# Exploring an antibody interface with the CI repressor

The target is the CI repressor from Acetobacteraceae: MEPSELRKRVGGCKKLAEGIGLRSHSAVLKWKRIPDKHIVAIESAFGIPREELRPDLYERKSEAA

The starting antibody Fv, numbered sequentially along each chain, is: VH: EVQLVESGGGLVQPGGSLRLSCAASGFTFSEGYMHWVRQAPGKGLEWVARIATGTGSTRYADSVKGRFTISADTSKNTAYLQMNSLRAEDTAVYYCSRILYQGLGLAIVWGQGTLVTVSS VL: DIQMTQSPSSLSASVGDRVTITCRASQDIDDYLAWYQQKPGKAPKLLIYSATTLQSGVPSRFSGSRSGTDFTLTISSLQPEDFATYYCQQYYDSPWTFGQGTKVEIK

Here is the predicted structure of the unmutated complex.
């Protein structure tokens, strides 16, 4: 998932930054890739699976729907 | 004020069914995960299921797959746990829980729990 | 699944004692670890989140530390109200997993 798509899905860079406890809302706009250190917090805060956020780091597991 | 309130617990026979509710207030219900965690009498904590309340995506513990269904109703700010084919080992206090980020901090919020007793 | 191995399962201590409880994760969980206190008939009470951050309203005698996948809860001077069962929890991934618990009893 591109950072711009993530910002749109959660309602903007301010909401994204606040939802994961970041002081700098503008730092979110500089992301070229969703940082791996924030993946777990983004998933927990917004309910977006980590494999959607960074499919290069997380593979889909066999699990019940 | 953030609150989670479980209800629907009670006494049920083996093979029976029960639906638990988790009423939520004080936060945006349609974002994040809601979890169910249970604790058998005198035992530790066991995760049961979670739902992404905005999308309906679910995950279950192996011990309950095929018997329990987690769901959410965003219009009522309420998560549910439908428990079917109940067995004695399902006897526990059931908690709902979620993670919230507040300012620069974090809260892991728990309800008070609701007791389910499965007995003949 | 991530296994959390908590030790000891129980301990006896006197008021004023320093108490140390440990948890080890079966894989890297970063700082996504919480410590809870639980008294009979009550829901778990959050003490520490993010491995080391003290929850608001929790006395400063409680502290958490991390070394790799090893996590420690310390009570620097045990008080009468601290006799309870303590659990660690990883919230890195689902399923959430918990340590088996440590019952802290009066010596």

All structures and binding changes described here are computed predictions, not experimental observations.

## The CDR-H1 and CDR-L3 loops

The first candidate is heavy p.Tyr33Met, and its affinity probably sinks below that of the starting design. In CDR-H1, Tyr33 hydrogen-bonds to target Glu43 and rests against Glu43 and Gly47. Methionine lacks the ring and hydroxyl, which may explain why the candidate has no reliable placement.

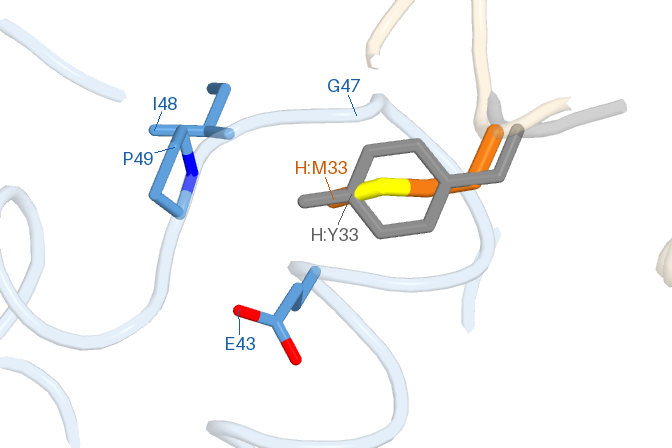
Heavy p.Tyr33Met beside target Glu43 and Gly47, with the old side chain gray, the new one orange and the target's residues blue. Dashes in these pictures mark polar contacts in a single prediction; the discussion ignores those that don't recur across predictions.

Combining heavy p.Gly32Ile, heavy p.Thr58Tyr and light p.Tyr92Met diminishes predicted binding. Originally, heavy Gly32 skims target Ser44 to Gly47, heavy Thr58 has no lasting contact, and light Tyr92 touches target Val40 and hydrogen-bonds through backbone to target Arg50. The new complex is uncertain. Crowding at position 32 is plausible, but no replacement can be singled out.

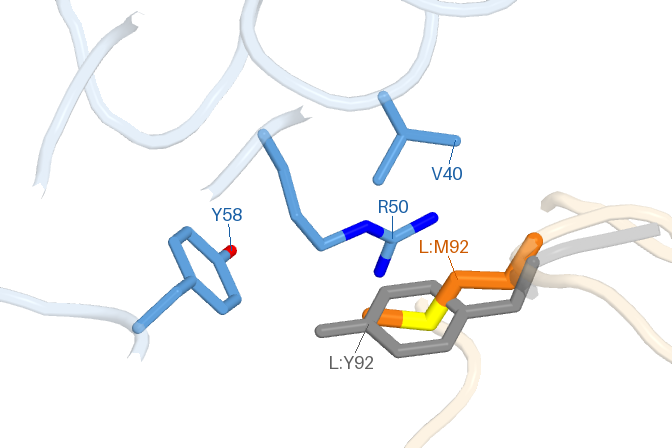
Light p.Tyr92Met, overlaid on the earlier pose, near target Val40, Arg50 and Tyr58.

## Around CDR-H3 and the light chain

The heavy p.Gln102Gly change is predicted to hurt binding. Gln102 has no stable target contact, and the candidate cannot be placed with confidence, so contacts offer no explanation. Glycine may make CDR-H3 too flexible.

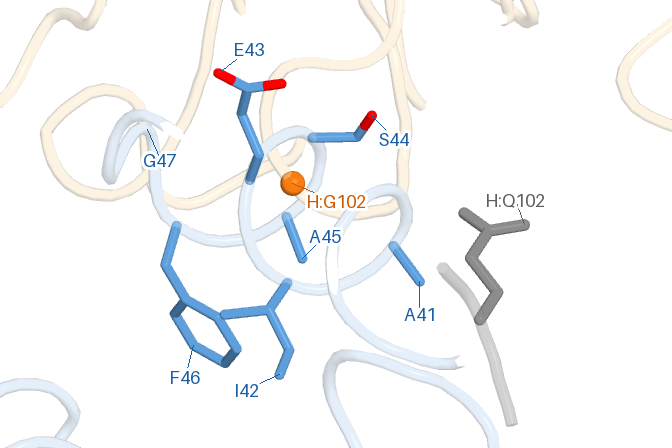
Heavy p.Gln102Gly, overlaid on the earlier pose, near target Ala41 to Gly47.

Benchmarked against the starting design, a candidate with heavy p.Arg98Asn, light p.Tyr92Val and light p.Asp93Ser ranks far lower for predicted binding. Heavy Arg98 grazes target Ser44 and Ala45, while light Asp93 forms a salt bridge with target Arg50 but lies near the like-charged target Glu43. Both charges disappear, along with the light Tyr92 ring against target Val40. No dependable pose emerges, and the losses cannot be separated.

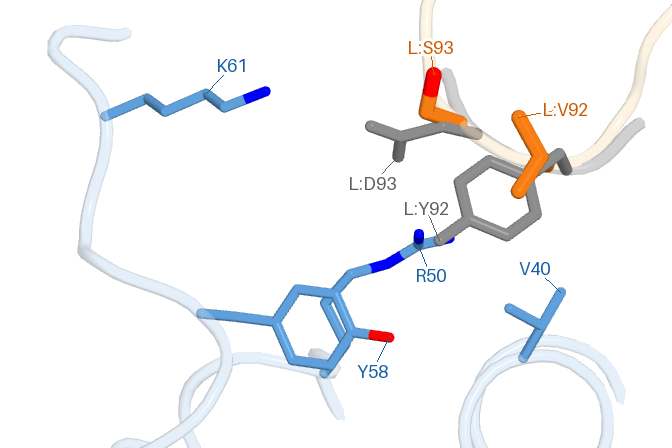
Light p.Tyr92Val and p.Asp93Ser, overlaid on the earlier pose, near target Val40, Arg50, Tyr58 and Lys61.

With heavy p.Tyr33Met, heavy p.Tyr101Ile and light p.Tyr92Arg together, affinity probably rises, and this candidate becomes the current lead. Heavy Met33 gives up the hydrogen bond but lies against target Glu43, Gly47 and Pro49. Heavy Ile101 touches target Ala41 and Ala45, where tyrosine covered Gly19, Ile20 and Ala41. Light Arg92 keeps the Val40 contact and the backbone bond to target Arg50, and adds a salt bridge to target Asp36 and a hydrogen bond to target Tyr58. These may outweigh its closeness to the positive Arg50.

The binder also shifts: heavy Arg98 and Ile99 engage target Ser44, heavy Ala52 meets target Gly47, and heavy Leu104 leaves target Arg23. No single replacement can take the credit, but one that loses alone, p.Tyr33Met, can evidently belong to a favorable combination.

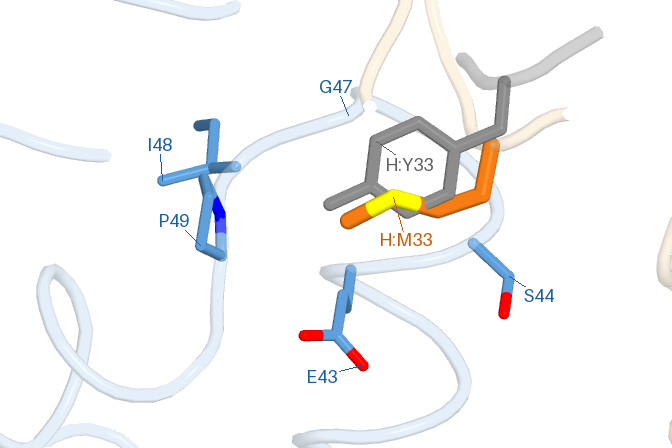
Heavy p.Tyr33Met beside target Glu43, Ser44, Gly47 and Pro49.

In the light p.Asp93Ala candidate, predicted binding is roughly preserved, and the current lead stays. The salt bridge to target Arg50 gives way to a glancing contact, while heavy Thr55 picks up target Pro49. The bridge seems dispensable here, perhaps because pairing charges barely repays the cost of stripping away their water.

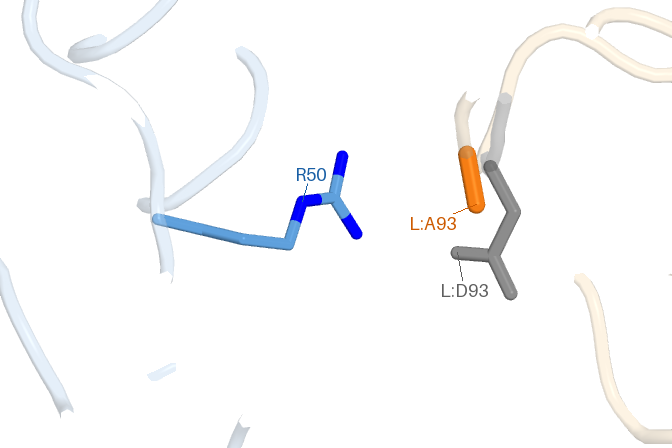
Light p.Asp93Ala beside target Arg50.

Together, heavy p.Glu31Ile, p.Ile101Glu and p.Gly103Ser are predicted to hurt binding badly. In the current lead, Glu31 rests on target Phe46, Ile101 on target Ala41 and Ala45, and Gly103 just reaches target Gly21. The candidate's position is unresolved. A carboxylate against two alanines is a likely liability, though the other replacements may contribute.

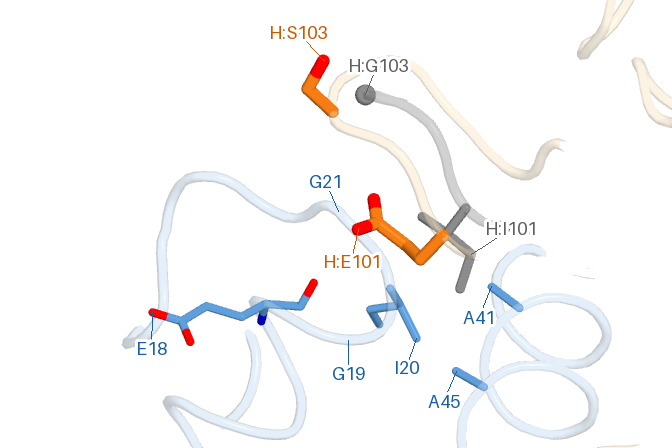
Heavy p.Ile101Glu and p.Gly103Ser near target Glu18 to Gly21, Ala41 and Ala45.

Against the current lead, heavy p.Ala107Arg ranks lower for predicted binding. Neither residue makes a persistent target contact, so any effect is presumably indirect, perhaps through the shape of CDR-H3.

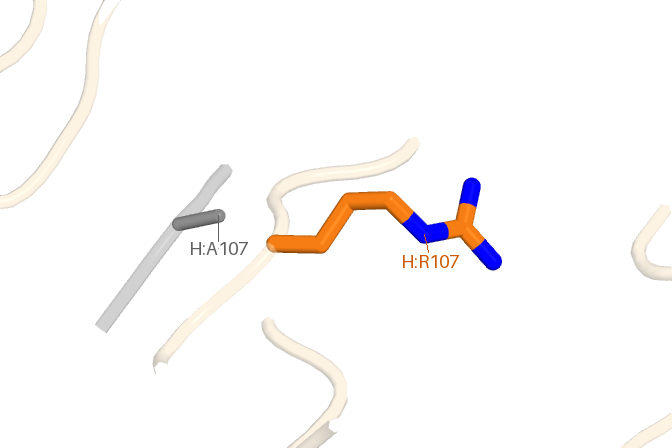
Heavy p.Ala107Arg, with no target residue near enough to be drawn.

## Facing the target from Asp36 to Arg50

The heavy p.Gly32Lys candidate's affinity probably falls below the current lead's. Gly32 lies lightly along target Glu43 to Gly47, where a helix ends. With lysine, no trustworthy pose is found, suggesting that there is little room for a side chain.

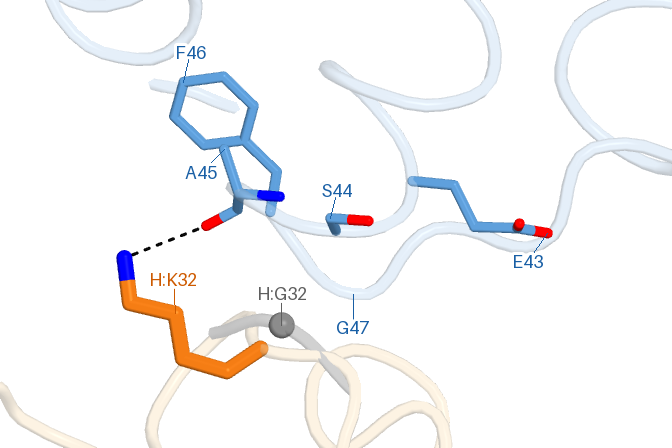
Heavy p.Gly32Lys beside target Glu43 to Gly47.

With heavy p.Gly32Met, predicted binding is greatly diminished, and the placement is again uncertain. Methionine is uncharged, so charge alone cannot explain the trouble at this position. Bulk at the helix end, or a backbone shape that needs glycine, would fit all the replacements tried here.

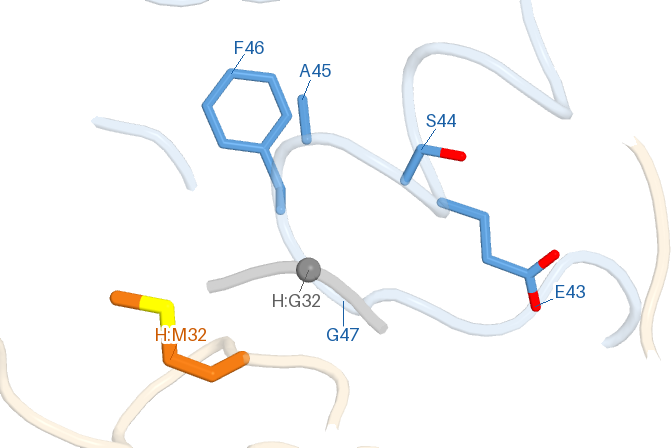
Heavy p.Gly32Met beside target Glu43 to Gly47.

The light p.Arg92His change is expected to weaken binding, and it leaves the pose in doubt. Histidine is shorter and mostly neutral, so it probably cannot reproduce arginine's links to target Asp36 and Tyr58. This supports a role for Arg92 in the current lead.

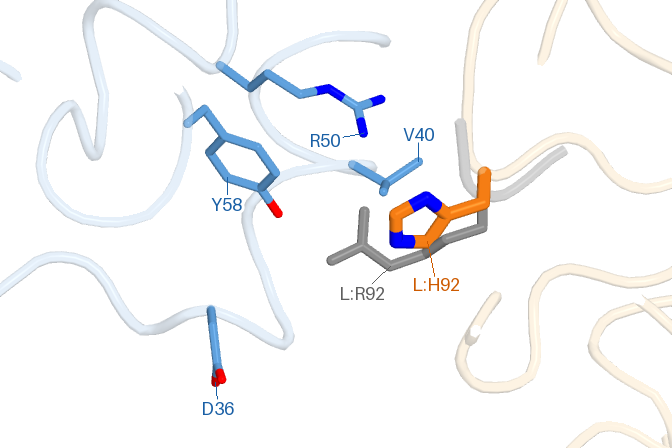
Light p.Arg92His near target Asp36, Val40, Arg50 and Tyr58.

Compared with the current lead, heavy p.Met33Lys ranks far lower for predicted binding, with no convincing placement. Although target Glu43 offers an opposite charge, Met33 also covers target Gly47 and Pro49. Burying an ammonium group there probably costs more than any pairing returns.

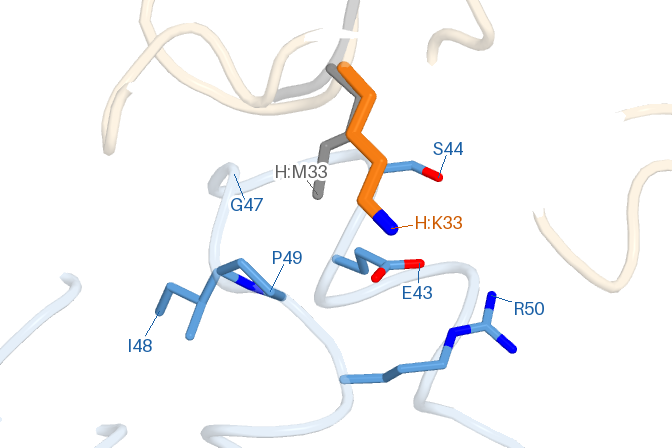
Heavy p.Met33Lys, overlaid on the earlier pose, near target Glu43, Gly47 and Pro49.

## The heavy-chain loops and the target's flanks

The heavy p.Ile101Leu candidate's affinity probably rises, making it the current lead. Contact moves from target Ala41 and Ala45 to Ile20 and Gly21, while light Tyr32 loses a hydrogen bond to the backbone of target Lys37. Leucine is the same size as isoleucine but branches farther out, so the gain likely comes from shape.

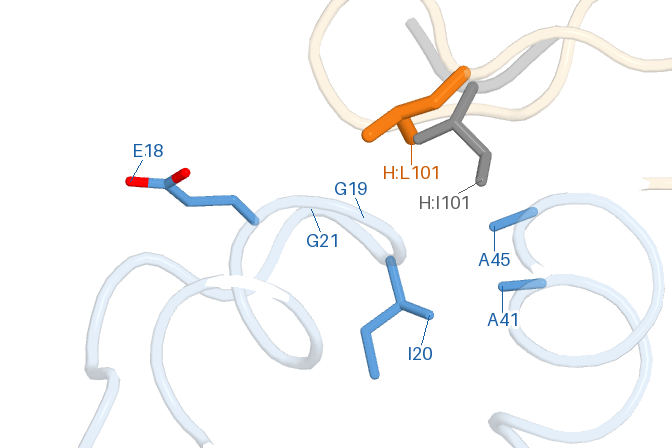
Heavy p.Ile101Leu among target Ile20, Gly21, Ala41 and Ala45.

With heavy p.Thr58Leu, predicted binding is enhanced, and this replacement is also carried forward. Where threonine had no regular partner, Leu58 in CDR-H2 nestles against target Glu63, Ala64 and Ala65 and forms a backbone-to-backbone hydrogen bond with Glu63. Heavy Gly56 bonds likewise to target Ala65, and heavy Arg50 and Arg59 engage target Ser62, although heavy Glu31 leaves target Phe46. Leucine's nonpolar surface may help hold the target's tail along the loop.

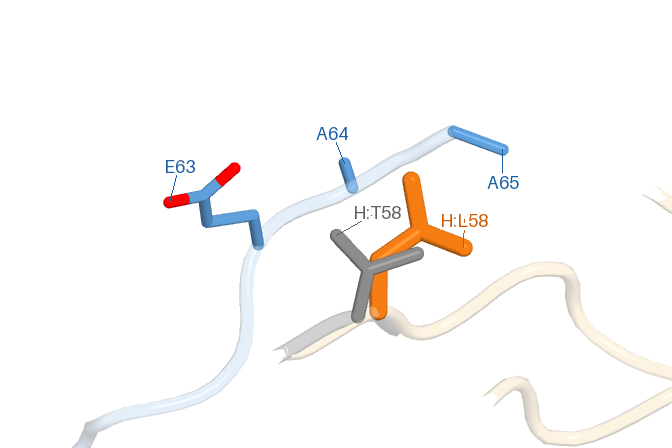
Heavy p.Thr58Leu beside target Glu63, Ala64 and Ala65.

The heavy p.Ser57Met change is about neutral for predicted binding and is not kept. Serine's hydrogen bond to target Ser62 is traded for packing against target Pro49 and Ser62 to Ala64, and heavy Arg50 gains a salt bridge to target Glu43. The gains and the loss appear to cancel.

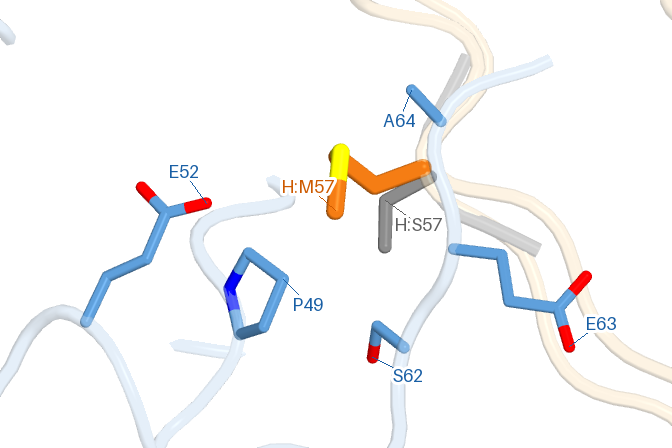
Heavy p.Ser57Met near target Pro49, Ser62, Glu63 and Ala64.

Set against the current lead, the combination of heavy p.Phe29His, p.Ser30Arg and p.Leu101Ile ranks lower for predicted binding. Neither Phe29 nor Ser30 holds the target; His29 only brushes it, and Arg30 finds no steady partner. Ile101 keeps target Ile20 but swaps Gly21 for Ser44 and Ala45. Despite some new contacts, heavy Glu31 loses its salt bridge to target Lys15, and heavy Gly32 its backbone bond to target Ala45. The result fits the preference for leucine, but a disturbed CDR-H1 could also account for it.

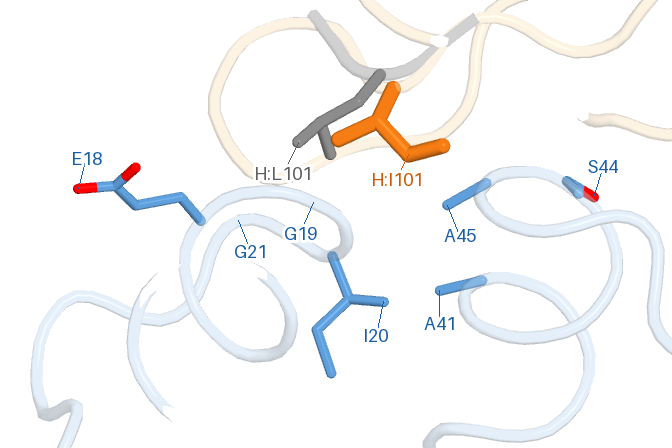
Heavy p.Leu101Ile among target Ile20, Gly21, Ser44 and Ala45.

## The interface as a whole

The best design carries heavy p.Tyr33Met, p.Thr58Leu and p.Tyr101Leu with light p.Tyr92Arg. Its predicted binding is far better than the starting design's, and its interface is modelled with confidence.

Its sequence is: VH: EVQLVESGGGLVQPGGSLRLSCAASGFTFSEGMMHWVRQAPGKGLEWVARIATGTGSLRYADSVKGRFTISADTSKNTAYLQMNSLRAEDTAVYYCSRILLQGLGLAIVWGQGTLVTVSS VL: DIQMTQSPSSLSASVGDRVTITCRASQDIDDYLAWYQQKPGKAPKLLIYSATTLQSGVPSRFSGSRSGTDFTLTISSLQPEDFATYYCQQYRDSPWTFGQGTKVEIK

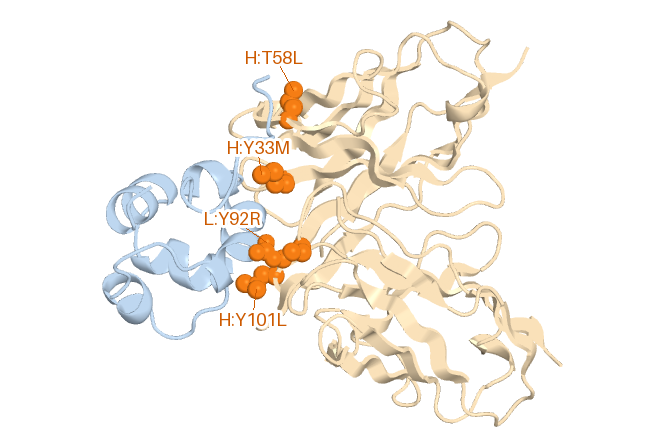
The final complex, with the target pale blue, the binder pale orange and the side chains that differ from the start as orange spheres.

The predictions favor a close, largely nonpolar fit with well-placed polar links. Heavy position 32 suits glycine, whose backbone bonds to target Ala45. Heavy Met33 covers target Glu43 and Gly47, though it is favored only in combination. Leucine suits heavy position 101, against target Ile20 and Gly21, and heavy position 58, along the target's tail. Light position 92 favors a long, positive arginine that reaches target Asp36 and Tyr58. Light position 93 and heavy position 57 are more tolerant.

The predictions argue against bulk at heavy 32, lysine at heavy 33, histidine at light 92 and, less certainly, a negative charge at heavy 101. They also favor keeping heavy Gln102 and Ala107, even though neither has a lasting contact with the target.